The target is a bacterial PKD domain-containing protein: MSFEIAGPSRIDAGGSFTWVAFAFGGSGAYQYRWEVTRHAGQQPTTGSERSLSLHVLETDGDLALRLTVTSDNQSRVQSFGVRNCIGGCN

Our starting binder is a nanobody of 124 residues: QVQLVESGGGLVQAGGSLRLSCAASRRIPSRAFVAWFRQAPGKEREFVAKIFWAFGDTTYGDSVKGRFTISRDNAEYLVYLQMDSLKPEDTAVYYCAALSVGRGATSPEAYEYWGQGTQVTVSS

Structure prediction before any mutation:
């Protein structure tokens, strides 16, 4: 079983954004667990659907996403980094 | 720009161990991947290991799994490659590389920043 995360790696304006899991193989039935870290010291946001939607503000800083996909009693983990450029980059 | 500097390479006998370090010139952001690649003479660069900074999640190439360990020092912005049970086939120039956003990759073309490399030579 394998999967990919599709979604923005850079955010240039505040608003809502979506990341989607594309899973392949295994049983064909998938369970999802998203973990999102925004600002240092914040509790992670979690989600259990194939897609994750987040409202992102300039003050959130960069996002770090972790997705665990489980199928057929096997789990795989992928990570995804997002640069927050709402206030500009560089 | 970030600069990466590898150190810790050298000559070691087969069955031995060596620890490589990669120092970044700037803070490594939580969104970044750091990876080790290696290149033997006449071969393409080969993925060795990667680590995602925020969570410390690691992935290994099949040829080194169980023998090599990638780790990080979050406070010092250092990445390590502990190489155990070394074989002559591990002889290569080892490169540290960084990818600042997106999904992690095992192909060298995806990586934005590269060190100059450190030579590891494993004698029989």
């Amino acid at each position: 079983m394998s999967f990919e995360i599709a979604g923005p790696s850079r955010i240039d304006a505040g608003g809502s954004f979506t990341w989607v899991a594309f899973a392949f193989g295994g049983s064909g039935a998938y369970q999802y667990r998203w973990e999102v870290t925004r600002h240092a010291g914040q509790q992670p946001t979690t989600g259990s659907e194939r897609s994750l939607s987040l409202h992102v503000l300039e003050t959130d800083g960069d996002l770090a996403l972790r997705l665990t996909v489980t199928s057929d009693n096997q789990s795989r983990v992928q990570s995804f980094g997002v640069r927050n450029c709402i206030g500009g980059c560089n | 720009q970030v600069q990466l500097v590898e150190s810790g390479g050298g000559l070691v006998q087969a069955g031995g161990s060596l620890r490589l370090s990669c120092a970044a010139s700037r803070r490594i952001p939580s969104r970044a991947f750091v990876a080790w690649f290696r290149q033997a003479p006449g071969k393409e660069r080969e993925f060795v290991a990667k680590i995602f900074w925020a969570f410390g999640d690691t992935t290994y190439g099949d040829s080194v799994k169980g023998r090599f360990t990638i780790s990080r020092d979050n406070a010092e912005y250092l990445v390590y490659l502990q190489m155990d049970s070394l074989k002559p086939e591990d002889t290569a120039v080892y490169y540290c590389a960084a990818l600042s956003v997106g999904r992690g990759a095992t192909s060298p073309e995806a990586y934005e920043y590269w060190g100059q490399g450190t030579q590891v030579t494993v004698s029989s």

Residues are numbered sequentially along each chain, without an antibody numbering scheme. The site is mostly strand, including target residues Ala64 to Arg66 and Ser79 to Arg83, with Asp62 on an adjoining loop. The nanobody meets it with all three binding loops: Arg31 and Phe33 in CDR1, Phe52, Phe55 and Asp57 in CDR2, and Val101 to Arg103 in CDR3.

Every structure here is computed, and every effect on binding is judged from those predictions rather than measured. Each step makes replacements in the best nanobody so far, which we call the parent.

## Step 1: Positions 33 and 57

Phe33Asp + Asp57Gln is predicted to destabilize the complex severely, and the variant cannot be placed reliably on the target. In the parent, Phe33 rests against target Ser79, while Asp57 hydrogen-bonds to that serine and forms a salt bridge with target Arg66. Glutamine cannot supply that charge, but with a ring also removed, we cannot apportion the loss.

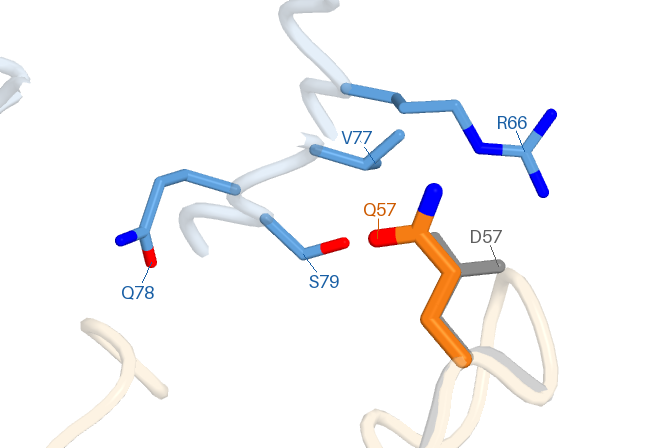
Asp57Gln laid onto the parent's pose near Arg66 and Ser79, with the old side chain gray, the new one orange and target residues blue. In every panel, a dashed line is a polar contact in that particular model; some don't hold up in repeat predictions, and the text doesn't count them.

## Step 2: Position 33

Phe33Arg alone also brings a large predicted destabilization. The ring that lay against target Ser79 becomes a flexible, charged chain, and no dependable pose emerges. Arginine is probably a poor substitute for that flat, nonpolar surface.

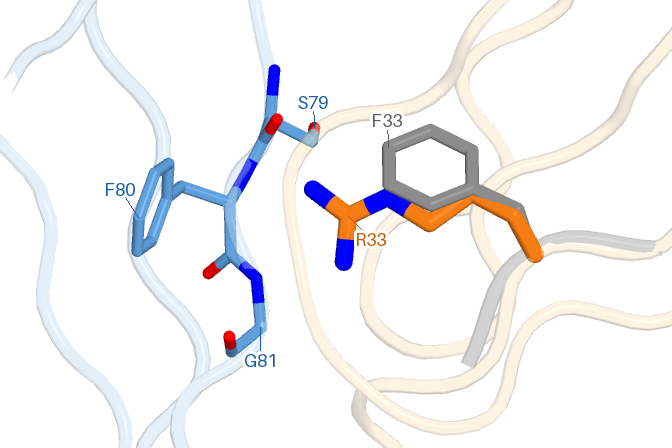
Phe33Arg laid onto the parent's pose, beside target Ser79, Phe80 and Gly81.

## Step 3: Position 31

Arg31Ser is predicted to stabilize the complex. The arginine formed a salt bridge with target Asp62, but also put its positive charge near target Arg83. Serine hydrogen-bonds to Asp62 instead and fits against target Gly81 and Val82. Relief of repulsion plausibly outweighs the lost salt bridge. This variant becomes the parent.

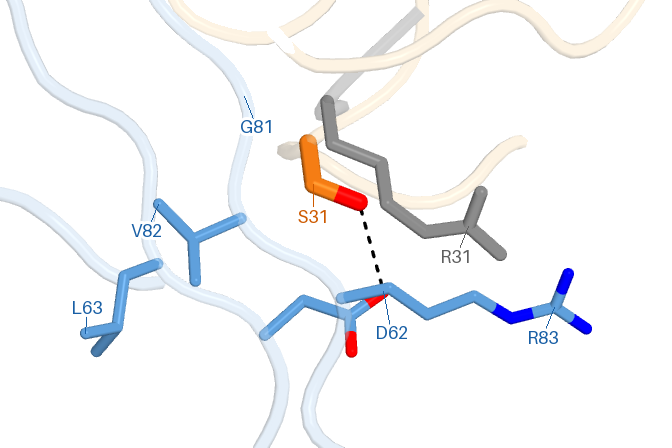
Arg31Ser among target Asp62, Gly81, Val82 and Arg83.

## Step 4: Positions 112 and 113

With Glu112Gly + Tyr113Gln, predicted stability is essentially unchanged. In this parent, CDR3's Glu112 forms a salt bridge with target Arg83 and Tyr113 grazes target Asn90. Neither new residue keeps a lasting contact, so these interactions appear dispensable. We keep the parent.

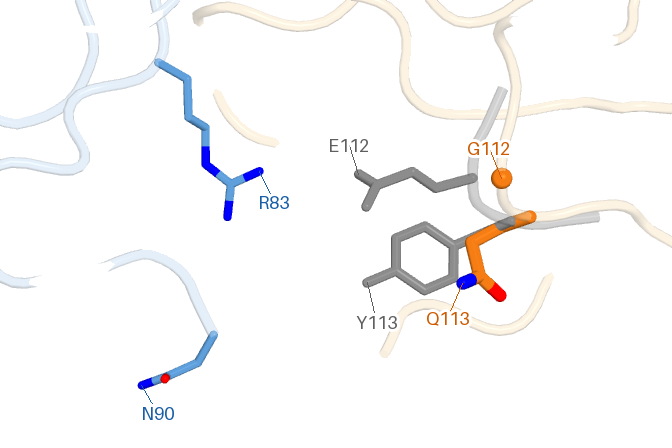
Glu112Gly + Tyr113Gln, with target Arg83 and Asn90.

## Step 5: Positions 55 and 57

Phe55Trp + Asp57Leu strongly destabilizes the modelled complex, leaving its arrangement uncertain. Phe55 lay across target Glu35, Thr37 and Ala64 to Arg66. Tryptophan may be too bulky there, and leucine can make neither Asp57's salt bridge to target Arg66 nor its hydrogen bond to Ser79. Either could be responsible.

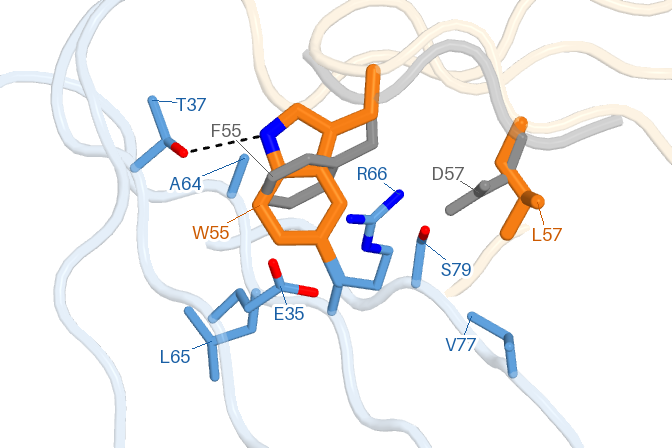
Phe55Trp + Asp57Leu, near target Thr37, Ala64, Arg66 and Ser79.

## Step 6: Positions 29 to 31 and 52

For Pro29Ser + Ser30Arg + Ser31Thr + Phe52Leu, the prediction is a far less stable complex, without a trustworthy pose. In the parent, Pro29 brushes target Asp62, Ser30 hydrogen-bonds to the backbone of target Arg38, and Ser31 bonds to Asp62. Phe52 covers target Ala64 and Ser79 to Gly81. Too much changes together to single out a cause.

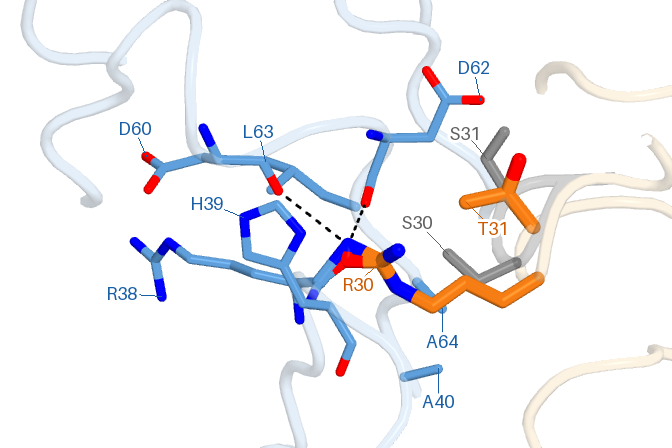
Ser31Thr and Ser30Arg, near target Arg38, Asp62 and Ala64.

## Step 7: Position 31

Ser31Leu is predicted to destabilize the complex greatly, and no convincing pose remains. Leucine has no hydroxyl to offer target Asp62. Length alone is an unlikely explanation, since arginine was accommodated, but a branched, nonpolar side chain may fit badly beside target Gly81 and Val82.

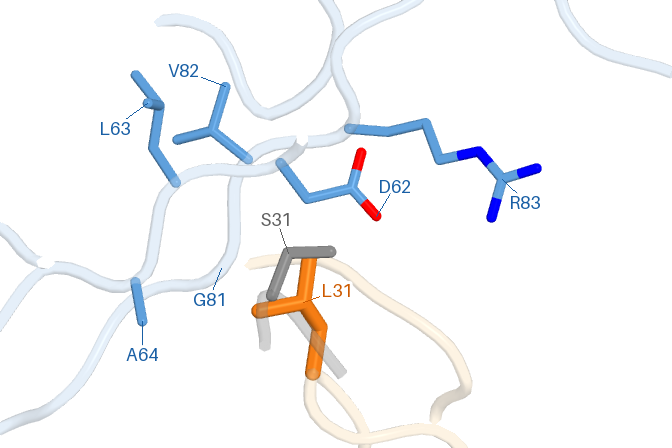
Ser31Leu beside target Asp62, Gly81 and Val82.

## Step 8: Position 102

A large predicted destabilization follows from Gly102Ser. The glycine makes a backbone-to-backbone hydrogen bond with target Gly81. Serine loses it and only skims target Ser9 and Ser79 to Gly81. Such a close approach between main chains may leave no room for a side chain, or require a conformation that favors glycine.

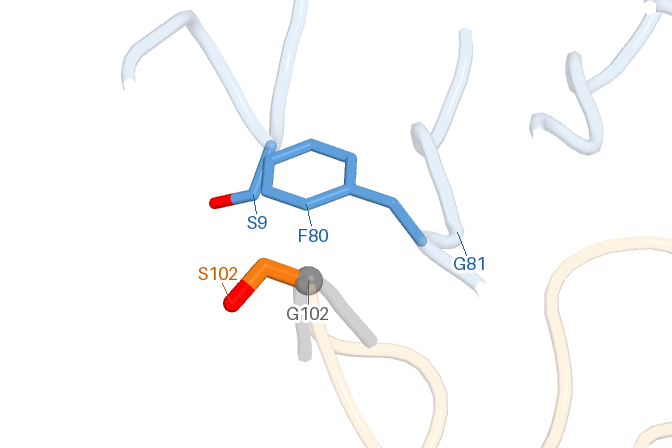
Gly102Ser with target Ser9, Phe80 and Gly81.

## Step 9: Position 102

Gly102Arg likewise leaves the computed complex much less stable. The bond to target Gly81 disappears, and arginine finds no consistent partner. The effect reaches CDR1, where Ser31 leaves target Val82 and Phe33 leaves target Ser79, suggesting that the glycine helps seat the whole nanobody.

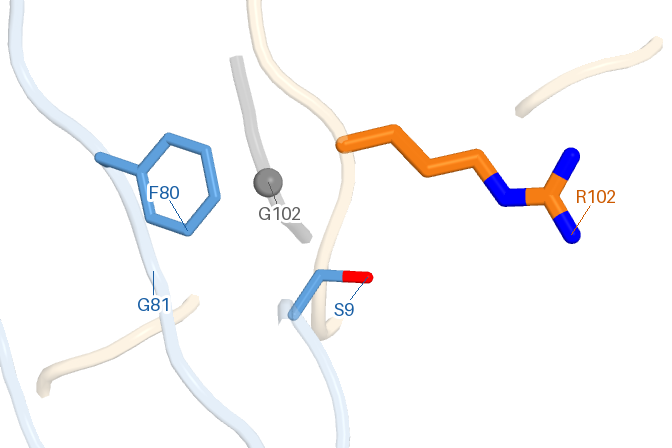
Gly102Arg with target Ser9, Phe80 and Gly81.

## Step 10: Positions 30, 54, 57 and 102

Together, Ser30Val + Ala54Tyr + Asp57Glu + Gly102Thr are predicted to destabilize the complex sharply, and its geometry is unresolved. Valine removes the hydroxyl that bonded to target Arg38's backbone, tyrosine adds bulk near target Ala40, and glutamate lengthens the partner of target Arg66. Losing Gly102 could be enough by itself, so we learn little about the others.

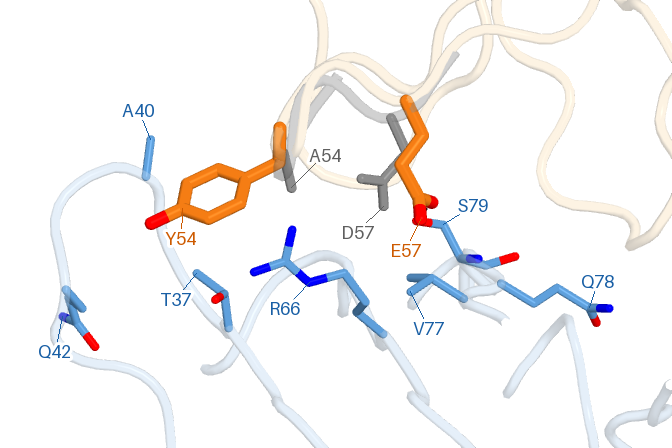
Asp57Glu and Ala54Tyr, near target Thr37, Ala40, Arg66 and Ser79.

## Step 11: Position 55

Phe55Asp carries a heavy predicted cost in stability, with no credible placement on the target. Aspartate might seem a partner for target Arg66, but it gives up the ring's broad contact with target Thr37, Ala64 and Leu65, and may bring negative charge near Glu35. Covering this patch seems to matter more than offering it a charge.

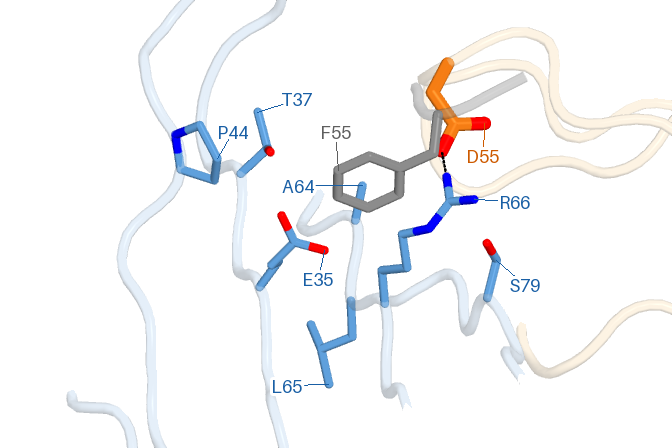
Phe55Asp with target Glu35, Thr37, Ala64, Leu65 and Arg66.

## Step 12: Positions 55 and 101

The pair Phe55Tyr + Val101Ser stabilizes the predicted complex. Tyrosine keeps a ring against target Thr37, Ala64 and Arg66, adding hydrogen bonds to Thr37 and the Ala64 backbone. Where Val101 only grazed target Ser9 and Gly81, serine bonds to Ser9's backbone and nestles against Val82 and Arg83. Meanwhile, the nanobody's Ser31 loses contact with target Asp62. Either replacement could account for the gain, and both go forward.

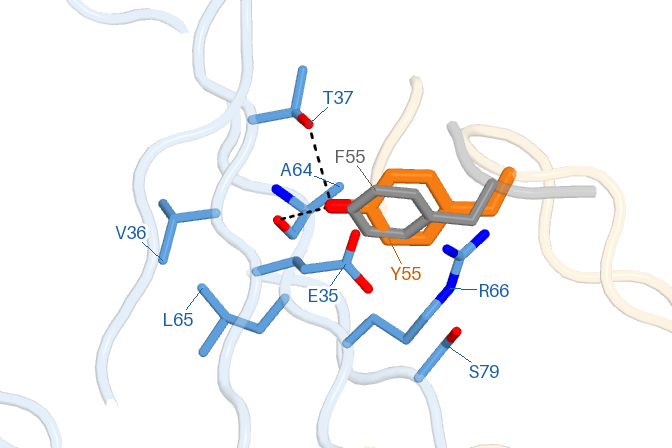
Phe55Tyr with target Thr37, Ala64 and Arg66.

## Step 13: Position 33

Phe33Gln is predicted to destabilize the complex. Glutamine does not maintain the ring's contact with target Ser79. Since a neutral polar residue falls short as arginine did, the ring's shape or nonpolar character probably matters. Phe33 stays.

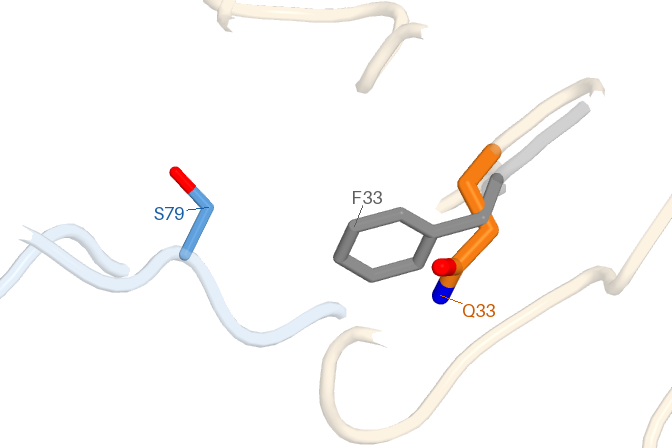
Phe33Gln beside target Ser79.

## Step 14: Positions 26, 55, 100 and 102

Predicted stability drops steeply with Arg26Gly + Tyr55Arg + Ser100Asn + Gly102Tyr, and the pose becomes unreliable. Arg26 and Ser100 had only glancing contacts, with target Asn90 and Arg83 respectively. The likelier causes are exchanging the ring at 55 for a positive charge near target Arg66, and losing the glycine that bonds to target Gly81, though neither is isolated here.

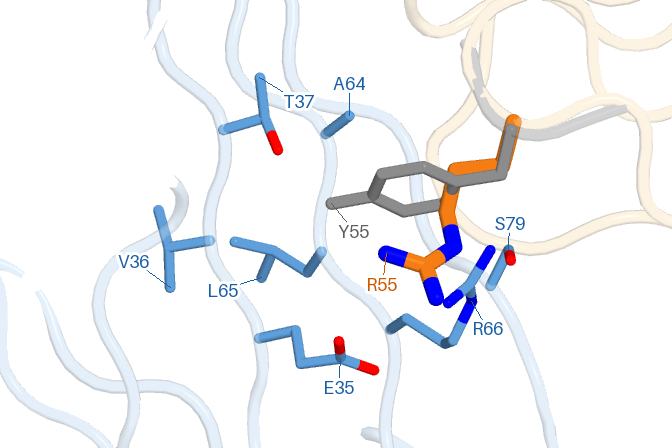
Tyr55Arg laid onto the parent's pose, near target Thr37, Ala64 and Arg66.

## Step 15: Positions 30 and 52

Ser30Gly + Phe52Leu is expected to destabilize the complex greatly, and yields no clear binding arrangement. Ser30 now only brushes target Asp62 and Ala64, whereas Phe52 spans target Ala64 and Ser79 to Gly81. Leucine may cover that surface poorly, but glycine could also loosen CDR1, so the cause stays open.

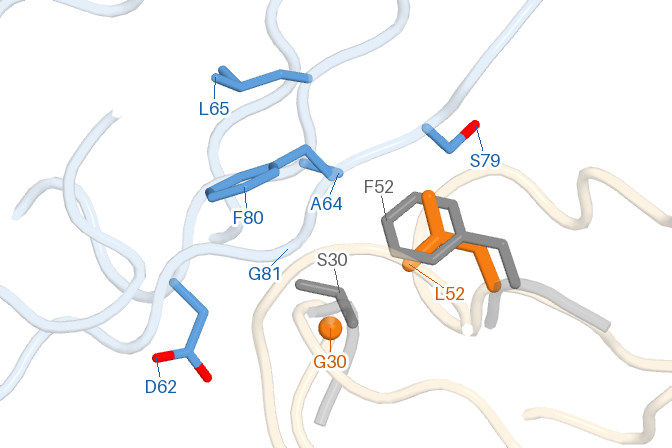
Phe52Leu + Ser30Gly, with target Asp62, Ala64 and Ser79 to Gly81.

## Step 16: Position 30

With Ser30Ile, the complex is predicted to become more stable. In place of serine's slight contacts, isoleucine settles against target Thr37, Ala40, Asp62, Leu63 and Ala64. Its larger, nonpolar side chain probably fills space that serine left open. This is our new parent.

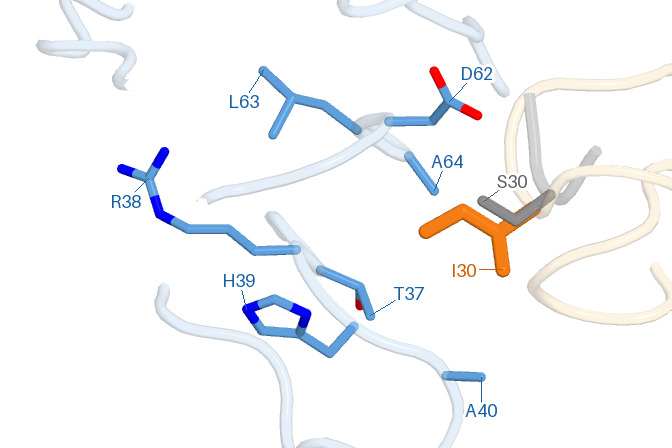
Ser30Ile among target Thr37, Ala40, Asp62, Leu63 and Ala64.

## Step 17: Position 31

Ser31Gly makes no appreciable difference to predicted stability. Serine sat against target Gly81 and Val82, while glycine only grazes target Leu63 and Gly81. Its neighbors may compensate, as Pro29 gains contact with target Arg83 and Ile30 with target Arg38. The hydroxyl thus appears optional in this parent, although we retain serine.

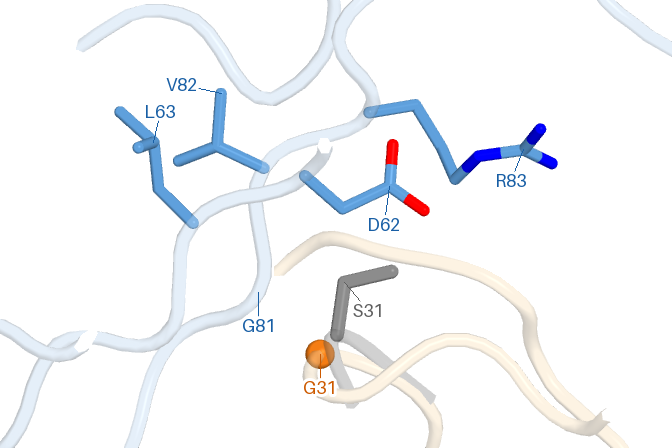
Ser31Gly near target Leu63, Gly81 and Val82.

## Step 18: Positions 31 and 101

Ser31Val + Ser101Thr is predicted to destabilize the complex substantially. Valine reaches more of the target than serine did, including Asp62 to Ala64, but the neighboring Ile30 loses target Asp62 and Leu63. Threonine keeps target Arg83 while losing the backbone bond to Ser9, and the nanobody's Ser100 leaves Arg83. The added branches may displace both loops, though we cannot separate their effects.

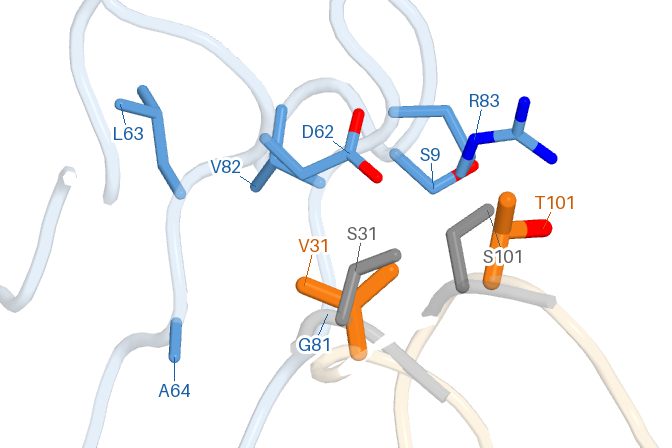
Ser31Val + Ser101Thr, with target Ser9, Asp62 to Ala64 and Arg83.

## Step 19: Positions 54, 55, 99 and 101

The combination Ala54Gly + Tyr55Phe + Leu99Lys + Ser101His is predicted to stabilize the complex. Phenylalanine gives up tyrosine's hydrogen bonds but spreads onto target Glu35, Pro44 and Leu65. Histidine lies against target Ser9 and Arg83 without serine's backbone bond. Gly54 touches the target only lightly, and position 99 has no persistent contact before or after.

Elsewhere, Arg27 gains a salt bridge with target Asp62, Pro29 meets target Arg83, and Ile30 trades target Thr37 for Arg38, while Arg103 leaves target Phe80. The benefit may come from this broader resettling, and no single replacement can claim it. All four are kept.

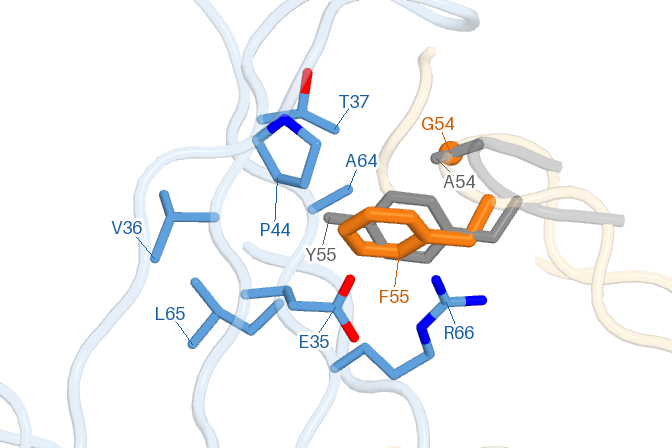
Tyr55Phe and Ala54Gly, with target Glu35, Thr37, Pro44 and Ala64 to Arg66.

## What this target wants

That brings us to the best design overall: QVQLVESGGGLVQAGGSLRLSCAASRRIPISAFVAWFRQAPGKEREFVAKIFWGFGDTTYGDSVKGRFTISRDNAEYLVYLQMDSLKPEDTAVYYCAAKSHGRGATSPEAYEYWGQGTQVTVSS

It differs from the start by Ser30Ile + Arg31Ser + Ala54Gly + Leu99Lys + Val101His. Its complex is predicted to be far more stable, with a confidently modelled interface.

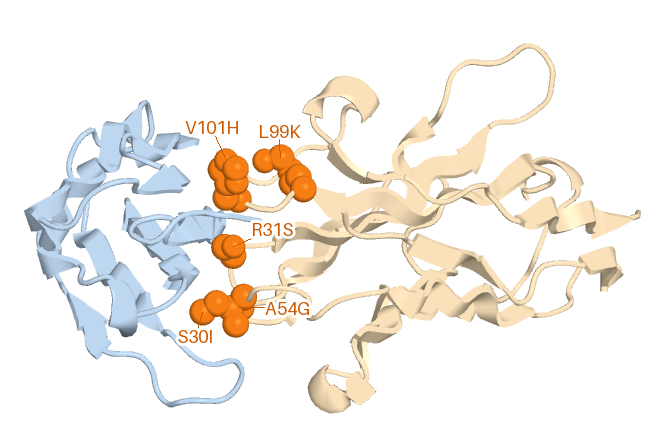
The whole final complex, with the target pale blue, the nanobody pale orange and side chains that differ from the start as orange spheres.

The predictions favor glycine at nanobody position 102, bonded backbone to backbone with target Gly81. They favor phenylalanine at 33 against target Ser79, and phenylalanine or tyrosine at 55 over target Thr37, Ala64 and Arg66. In CDR1, they prefer nonpolar isoleucine at 30, beside target Asp62 to Ala64, followed by a small serine or glycine at 31.

Phe52 over target Ser79 to Gly81 and Asp57 paired with target Arg66 also look worth keeping, although neither was changed alone. Position 101, by target Ser9 and Arg83, appears more flexible, with serine and histidine each present in an improved design.

The predictions argue against any side chain at 102, charged or polar substitutes for the ring at 33, and aspartate at 55. At 31, they disfavor leucine, possibly other branched residues, and a positive charge near target Arg83.